Side-chain edits at the interface of a nanobody with VacJ

The target is VacJ, in a sequence that may represent a single domain: MYFVDRSVAVIKPKEPFLNWLNNVPGNDTDLTLDSLRADCTVILLPEFTDPEEGVSRIDDMADQLFKIELASWYEDEALWPTDRSLKAFWEWFDVEIHSTVLDSVDEDIHNYPAAEL

Its site combines a helical segment with neighboring loops and presents acidic side chains, aromatic rings and exposed backbone. The binder is a 119-residue nanobody that starts as: EVQLVESGGGVVQPGGSLRLSCAASGFPFRFAFNYWYRQAAGIERELIASISLRGAAKYVDSVKGRFTISRDNSENTMYLQMNSLRAEDTGLYYCATSDILLLSTDKVWGQGTLVTVSS

Predicted structure:
């Protein structure tokens, strides 16, 4: 077990996200909020001591995070909500921020740079 | 470098089945949107199936119920199971992938695999 110099945020979709997803044309899945939240995106943040620093970093990334969450289900931007303001982000997602992260792997994390696609 | 290699194309009778494979290297499929396109003679290449990072599949109406897209992340391979094949399914089938972190329309393409449905 290894401590890491990172904190984490868990990006948890709320009812507005579920309602959007269930109304996408061609979406035939029987989704509930519980099923949608069973496997949430986790992002690594720089290490912090004050949770307010974590929230501020999420605010700075909110537009990007919103788009990533939408794209993870449907890439066609024509299907996405038009209001992706900071206010909408916090209406559509709960964010859990945690400061203690353990890595059980005795190897460096491998990053796959997006530019290679 | 990201590379995609299709396989499994061939000649099949109407009503038959084929399973296409697309093996990826240089990038894990589990982090990407993955697509199957086809191109029939004299027609523009068309998207026929996609699978999202979260596993949501979409199909064009002409293949719904007959074709199934799937992904095996342990083999870094995606598949197109094609059942109840018809003559109009004849064409060159391409796999493609895109990275959702770039939020870009740019895709990496395979070279294609030929499917011929003939009686």
């Amino acid at each position: 077990m290894y401590f890491v110099d990172r904190s984490v945020a868990v990006i948890k979709p709320k009812e507005p996200f579920l309602n959007w997803l269930n109304n996408v044309p061609g979406n035939d899945t029987d989704l509930t909020l519980d099923s949608l939240r069973a496997d949430c995106t986790v992002i690594l943040l720089p290490e912090f001591t004050d949770p307010e620093e974590g929230v501020s970093r999420i605010d700075d990334m909110a537009d990007q995070l919103f788009k990533i969450e939408l794209a993870s289900w449907y890439e066609d931007e024509a299907l996405w909500p038009t209001d992706r303001s900071l206010k909408a982000f916090w209406e559509w997602f709960d964010v859990e921020i945690h400061s203690t992260v353990l890595d059980s792997v005795d190897e460096d994390i491998h990053n796959y740079p997006a530019a290679e696609l | 470098e990201v590379q995609l290699v299709e396989s499994g194309g061939g000649v099949v009778q109407p009503g038959g089945s084929l399973r296409l494979s697309c093996a990826a290297s240089g990038f894990p499929f589990r982090f990407a949107f993955n697509y199957w396109y086809r191109q029939a003679a004299g027609i523009e290449r068309e998207l026929i199936a996609s699978i999202s990072l979260r596993g949501a599949a979409k199909y064009v109406d002409s293949v719904k119920g007959r074709f199934t897209i799937s992904r095996d992340n342990s083999e870094n391979t995606m598949y197109l199971q094609m059942n109840s094949l018809r003559a109009e399914d004849t064409g060159l089938y391409y796999c493609a992938t895109s990275d959702i972190l770039l939020l870009s329309t740019d895709k990496v393409w395979g070279q294609g695999t030929l499917v011929t449905v003939s009686s």

Both chains are numbered sequentially, without an antibody numbering scheme. Initially, the binder loop CDR2 lies against target Ser72, Trp73 and Tyr74, while CDR1 and CDR3 reach both this region and the target's C-terminal tail. All structures and binding effects described here are computed, not measured. Each candidate is made from, and compared with, the best design so far, called the parent sequence.

With p.Phe27His + p.Leu53Thr, the binder is predicted to bind about as tightly as the parent sequence. In CDR1, His27 rests against target Ala115, whereas phenylalanine meets Leu117. In CDR2, Thr53 gives up leucine's packing on target Ser72 but still hydrogen bonds to its backbone. Binder Phe33 gains contact with target Trp73 as binder Ser52 loses its hydrogen bond there, so gains may offset losses. Neither edit is kept.

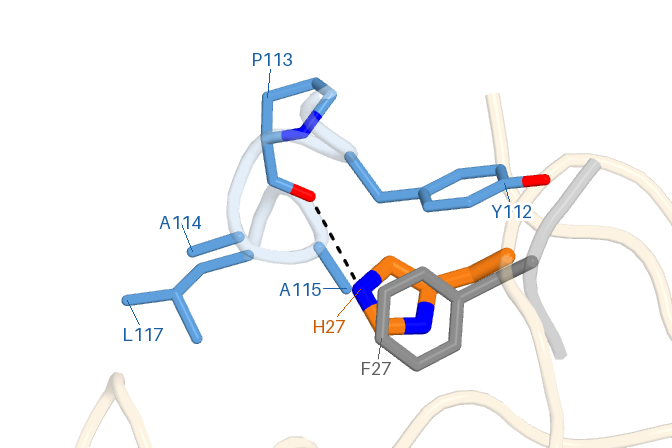
Binder edit p.Phe27His near target Tyr112, Ala115 and Leu117, with the old side chain in gray, the new one in orange and target residues in blue. Only one of the repeated predictions is pictured each time, with dashes for its possible hydrogen bonds; the discussion ignores those that don't recur across predictions.

When it comes to p.Phe27Gly, predicted binding stays about where it is. Removing the ring leaves binder position 27 without a stable partner, and binder Val2 also loses touch with target Leu117. This hydrophobic contact with the tail therefore seems to contribute little, and the parent sequence stands.

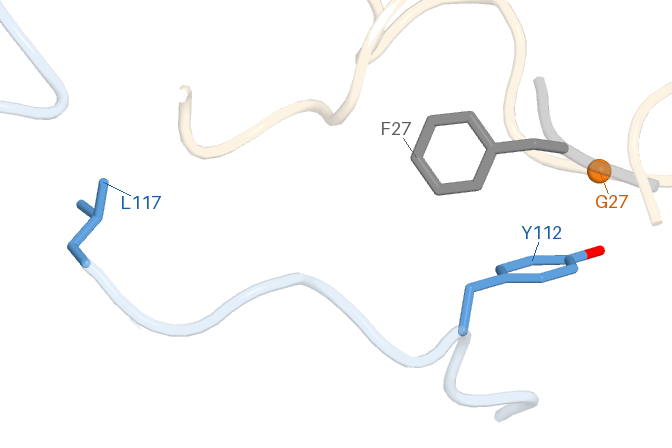
Binder edit p.Phe27Gly with target Tyr112 and Leu117.

Calculations indicate that p.Tyr35Asn is roughly neutral toward complex formation. Tyr35 in CDR1 lies against target Glu75 and hydrogen bonds to it, while the shorter asparagine hardly reaches it. The bond may bring little net benefit, as is common when water can satisfy the same groups. Tyrosine is retained.

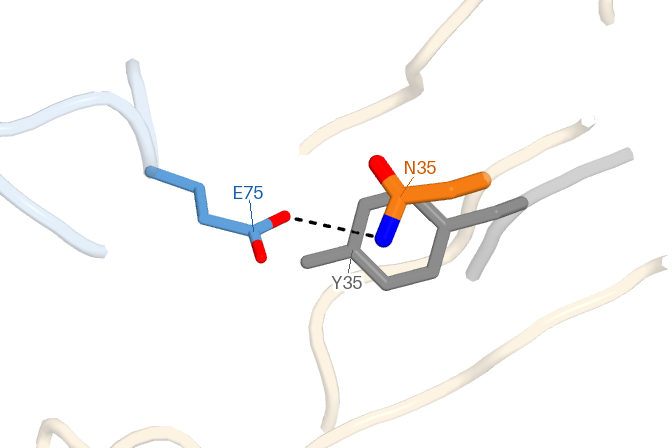
Binder edit p.Tyr35Asn with target Glu75.

The p.Pro28Glu form of the binder is predicted to grip the target less tightly and is discarded. Pro28 in CDR1 sits against target Tyr112, a pairing that suits proline's rigid, nonpolar ring. A flexible, charged glutamate plausibly disturbs this fit or the loop's shape, although the candidate cannot be placed reliably enough to tell.

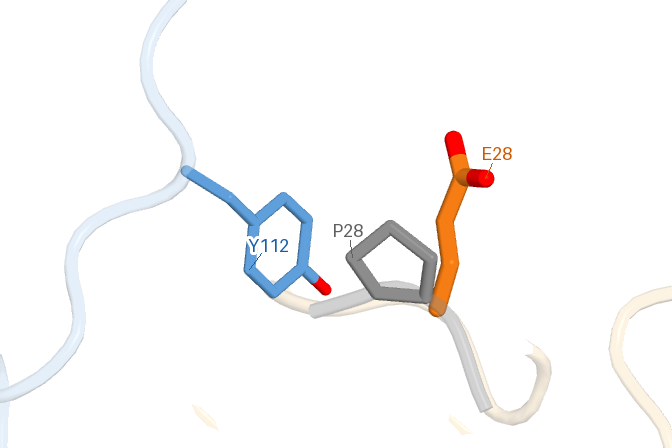
Binder edit p.Pro28Glu with target Tyr112.

Placing p.Leu101Gln in CDR3 gives what is expected to be a poorer binder than the parent sequence. Leu101 touches target Ile68 and Ala114, both nonpolar. The glutamine candidate has no dependable binding geometry, but a polar amide would probably be a poor match for these neighbors. Leucine stays.

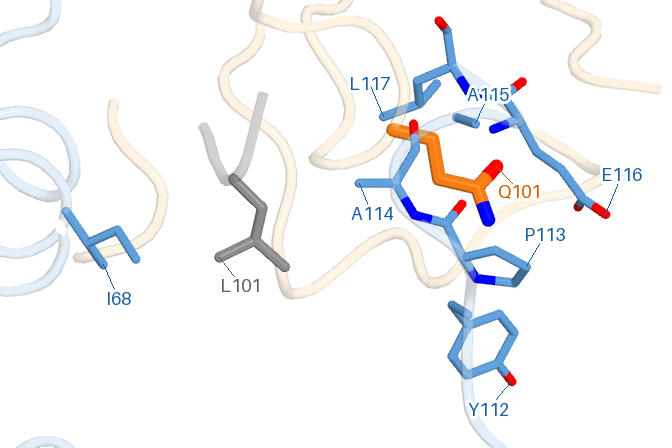
Binder edit p.Leu101Gln, overlaid on the earlier design's pose, with target Ile68 and Tyr112 through Leu117.

The p.Phe33Pro edit helps predicted binding. Phe33 in CDR1 spans target Ala71, Ser72 and Glu75, whereas proline touches only Glu75. The contacts alone do not explain the gain. Proline may hold the loop in a suitable shape, or its smaller ring may relieve crowding against the helix. This candidate becomes the parent sequence.

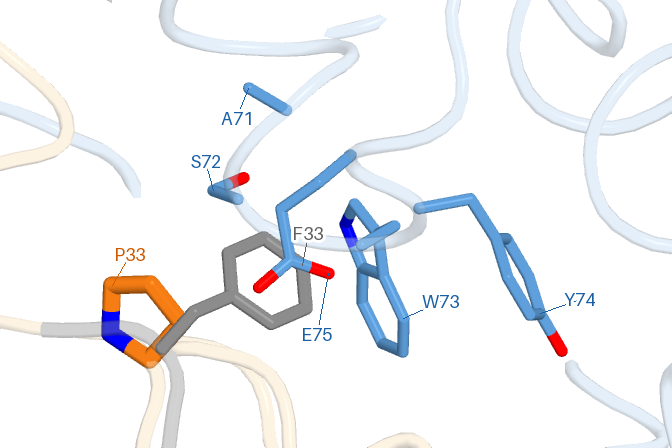
Binder edit p.Phe33Pro with target Ala71 through Glu75.

With p.Ala56Val + p.Leu103Ile, the modelled binder appears to hold the target about as tightly as before. Val56 in CDR2 keeps alanine's contacts with target Trp73 and Tyr74. In CDR3, position 103 exchanges target Lys67 for Trp80, and binder Leu101 picks up contact with target Ala114. These conservative edits seem to rearrange nonpolar contact without improving it, and neither is carried forward.

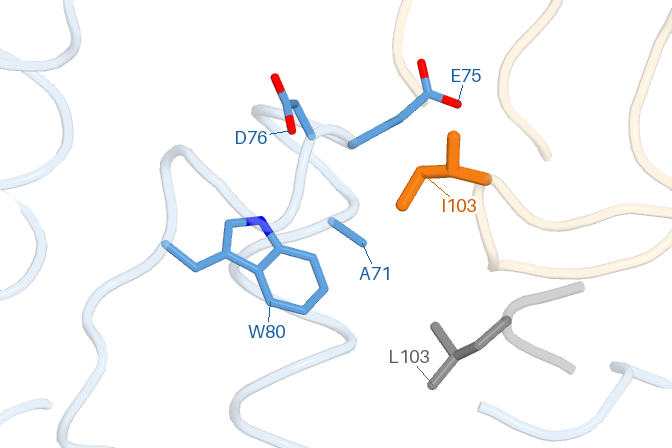
Binder edit p.Leu103Ile, with the old binder overlaid on the new pose, near target Ala71, Glu75, Asp76 and Trp80.

For p.Leu53Ile, predicted binding gets worse. Isoleucine still lies against target Ser72, but the hydrogen bond between their backbones disappears. Binder Phe27 and Phe31 also lose target Tyr112, while binder Lys58 gains contact with target Leu79. Branching close to the backbone may alter how this parent sequence sits on the target, with effects beyond CDR2. The edit is dropped.

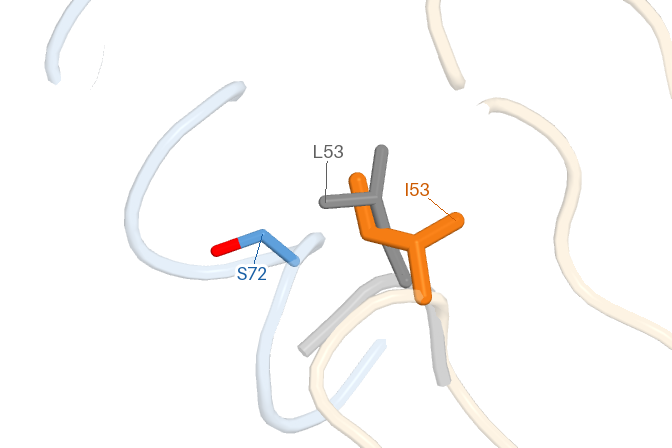
Binder edit p.Leu53Ile with target Ser72.

Calculations indicate that p.Arg54Phe strongly disfavors complex formation. Arg54 in CDR2 hydrogen bonds to target Thr41 and the backbone of Asp39, pairs its own backbone with that of Ser72, and lies along Ser72 and Trp73. Phenylalanine offers bulk but no side-chain hydrogen bond donors, which probably explains the loss, though its placement is uncertain. Arginine is retained.

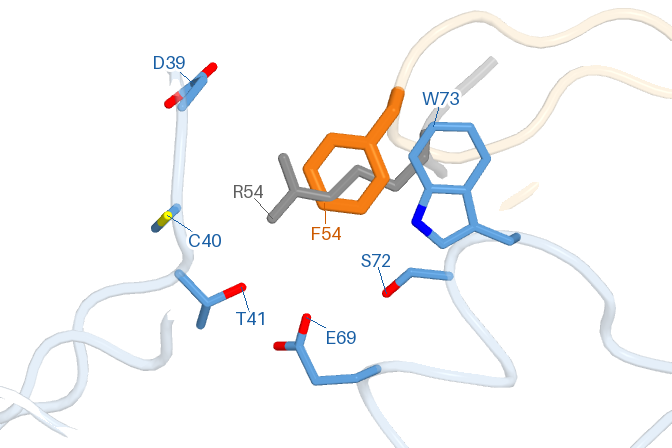
Binder edit p.Arg54Phe with target Asp39, Thr41, Glu69, Ser72 and Trp73.

The p.Arg54Glu + p.Asp99Ile form is predicted to grip the target far less tightly and is rejected. No reliable complex emerges. Glutamate removes arginine's donors and would bring negative charge toward target Asp39 and Glu69, while isoleucine replaces a CDR3 aspartate that touches target Ala114 and Leu117. The preceding candidate makes arginine's loss a likely cause, but these edits are not separated.

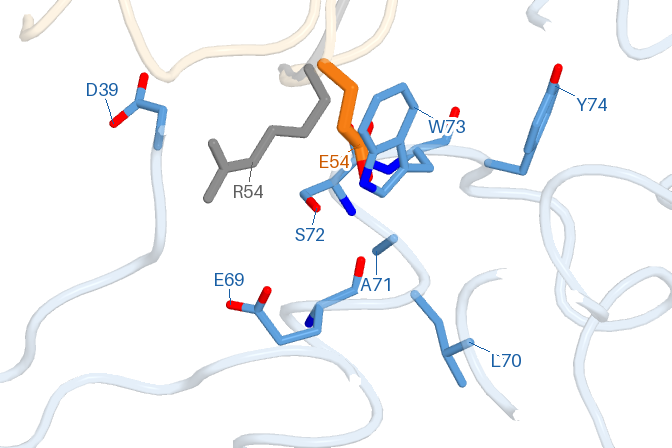
Binder edit p.Arg54Glu, overlaid on the earlier design's pose, with target Asp39 and Glu69 through Tyr74.

Introducing p.Phe31Val + p.Ser98Trp gives what is expected to be a much poorer binder. In CDR3, Ser98 only grazes target Leu117, whereas tryptophan hydrogen bonds to Glu75 and meets Ala115. In CDR1, however, Val31 loses phenylalanine's contact with target Tyr112, and binder Phe27 lets go of that ring too. Lost aromatic packing, the bulk of tryptophan or both could outweigh the new contacts. Neither edit is kept.

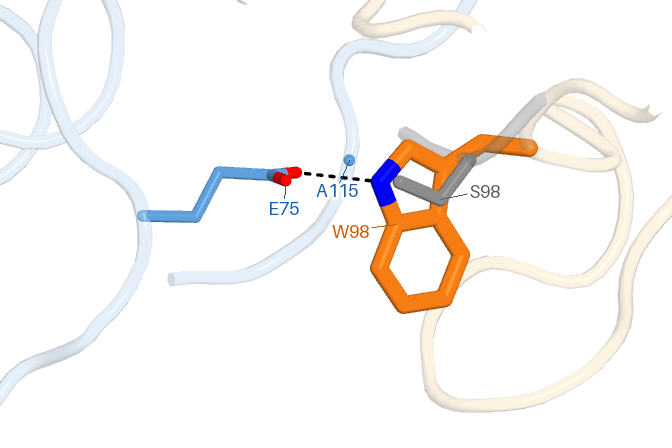
Binder edit p.Ser98Trp with target Glu75 and Ala115.

The p.Pro33Phe + p.Ile100Pro combination severely hurts predicted binding and is discarded. It undoes the favorable proline beside target Glu75 and replaces the CDR3 isoleucine that covers target Ala71 and Ser72. The new contacts cannot be assigned with confidence. The reversion probably accounts for part of the loss, and proline at position 100 may also distort CDR3.

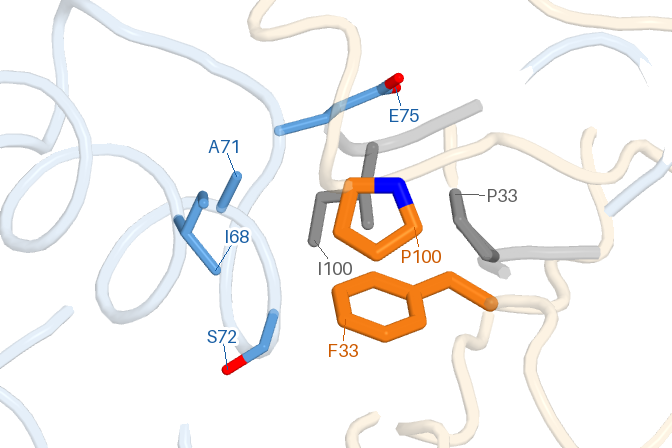
Binder edits p.Pro33Phe + p.Ile100Pro with target Ile68, Ala71, Ser72 and Glu75.

With p.Ala32Tyr, the binder is predicted to bind more tightly. Ala32 in CDR1 has no lasting target contact, but tyrosine reaches the tail, hydrogen bonding to the backbone of target Pro113 and resting on Leu117. A long ring with a polar tip seems well suited to this surface. The binder also shifts, so that its Lys58 forms a salt bridge with target Asp76, while its Phe27 and Leu103 leave target Tyr112 and Lys67, respectively. The edit joins p.Phe33Pro in the parent sequence.

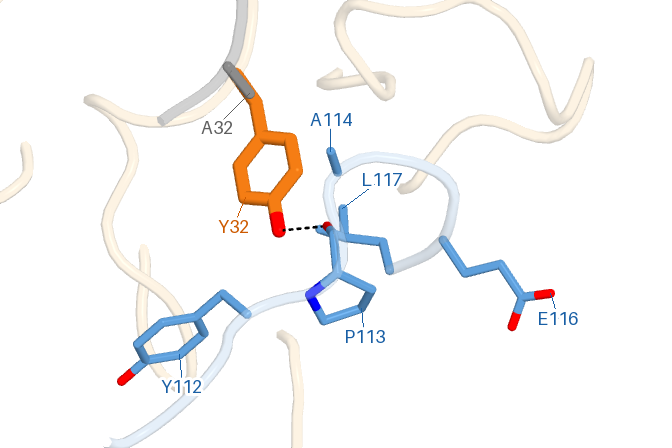
Binder edit p.Ala32Tyr with target Tyr112, Pro113, Ala114, Glu116 and Leu117.

In the case of p.Val108Tyr, predicted binding gets worse. Both side chains at this CDR3 position touch target Leu117, so the larger ring adds no new partner, and binder Phe31 loses target Tyr112. The extra bulk may disturb how the tail lies against CDR1. Valine stays.

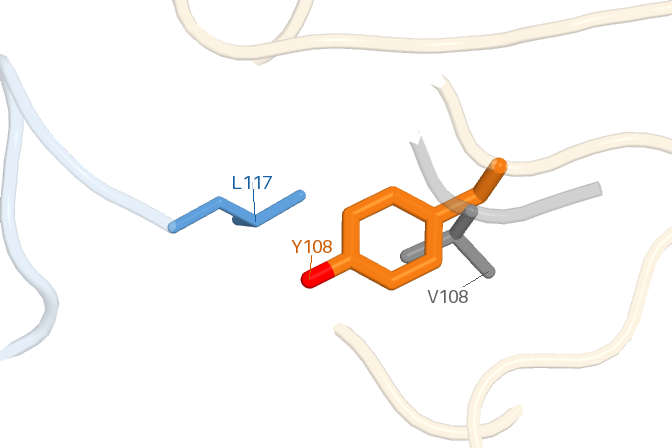
Binder edit p.Val108Tyr with target Leu117.

Calculations indicate that p.Leu53Ile, now made in the parent sequence containing Tyr32, is about neutral toward complex formation. Isoleucine again preserves packing against target Ser72 and forfeits the backbone hydrogen bond, but this time no contacts are lost elsewhere. The earlier penalty thus seems to depend on the surrounding interface more than on that bond. Leucine is retained.

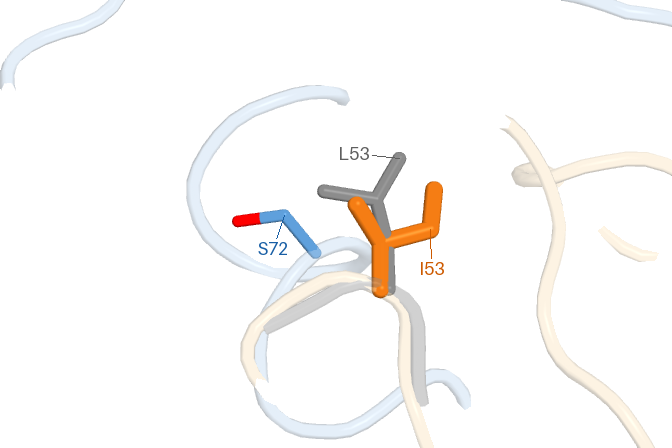
Binder edit p.Leu53Ile beside target Ser72.

The p.Ala57Thr form is predicted to grip the target about as tightly as the parent sequence. Ala57 in CDR2 makes no persistent contact, and threonine only brushes target Tyr74. Binder Tyr35 loses its packing against target Glu75, with little apparent cost, in keeping with the earlier tolerance of asparagine there. The edit is not adopted.

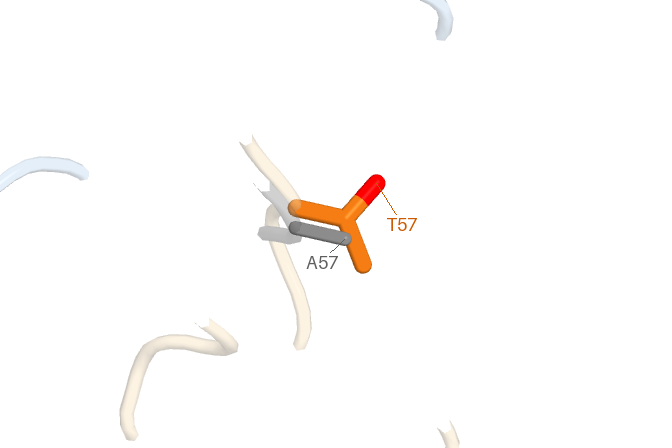
Binder edit p.Ala57Thr, with no target residue near enough to be drawn.

Placing p.Ser98Pro + p.Leu103Gly in CDR3 gives what is expected to be a better binder, and both edits are kept. Neither position has a stable target contact before or after. The binder shifts, its Phe31 leaves target Tyr112, and its Leu53 loses the backbone bond to target Ser72, so contacts do not account for the gain. Proline restricts a backbone and glycine frees it, which together may give CDR3 a more suitable shape, but neither can be credited alone.

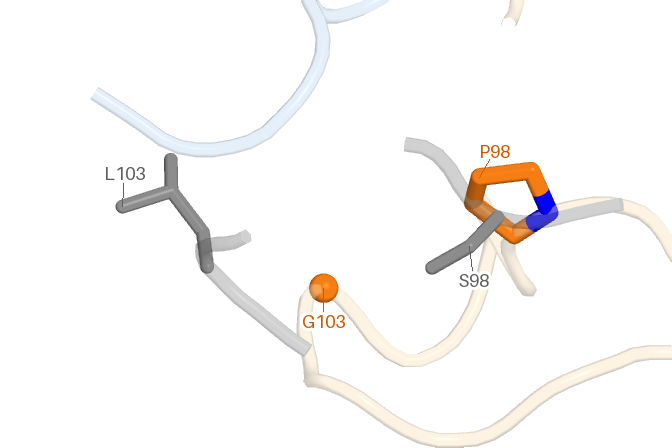
Binder edits p.Ser98Pro + p.Leu103Gly, with the old binder overlaid on the new pose and no target residue near enough to be drawn.

The best design overall carries p.Ala32Tyr + p.Phe33Pro + p.Ser98Pro + p.Leu103Gly. Its predicted binding is far better than that of the starting nanobody, and its interface is modelled with confidence. Its sequence is: EVQLVESGGGVVQPGGSLRLSCAASGFPFRFYPNYWYRQAAGIERELIASISLRGAAKYVDSVKGRFTISRDNSENTMYLQMNSLRAEDTGLYYCATPDILLGSTDKVWGQGTLVTVSS

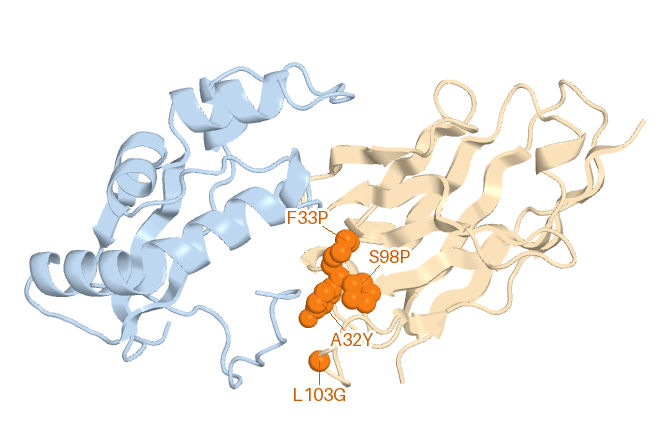
The whole final complex, with the target in pale blue, the binder in pale orange and side chains that differ from the start as orange spheres.

The predictions favor a binder that engages VacJ through CDR2 and CDR1. The clearest preference is for arginine at binder position 54, whose long, positive side chain hydrogen bonds to target Asp39 and Thr41 and, in the final design, forms a salt bridge with Asp39. Around it, the small polar Ser52 bonds to the backbone of target Ser72 and Trp73, nonpolar Leu53 and Ala56 cover target Ser72 through Tyr74, and positive Lys58 pairs with target Asp76. In CDR1, the favored residues are proline at 28 against target Tyr112, tyrosine at 32 reaching target Pro113, and a compact proline at 33 beside target Glu75. Binder positions 27, 35, 56 and 57 tolerate the alternatives tried.

CDR3 appears to contribute to the final design mainly through shape, with Pro98 and Gly103 favored as a pair. The predictions argue against replacing binder Arg54, putting glutamate at 28 or glutamine at 101, and enlarging Val108 to tyrosine. They also disfavor p.Phe31Val + p.Ser98Trp and p.Pro33Phe + p.Ile100Pro as combinations, while isoleucine at binder position 53 is neutral at best.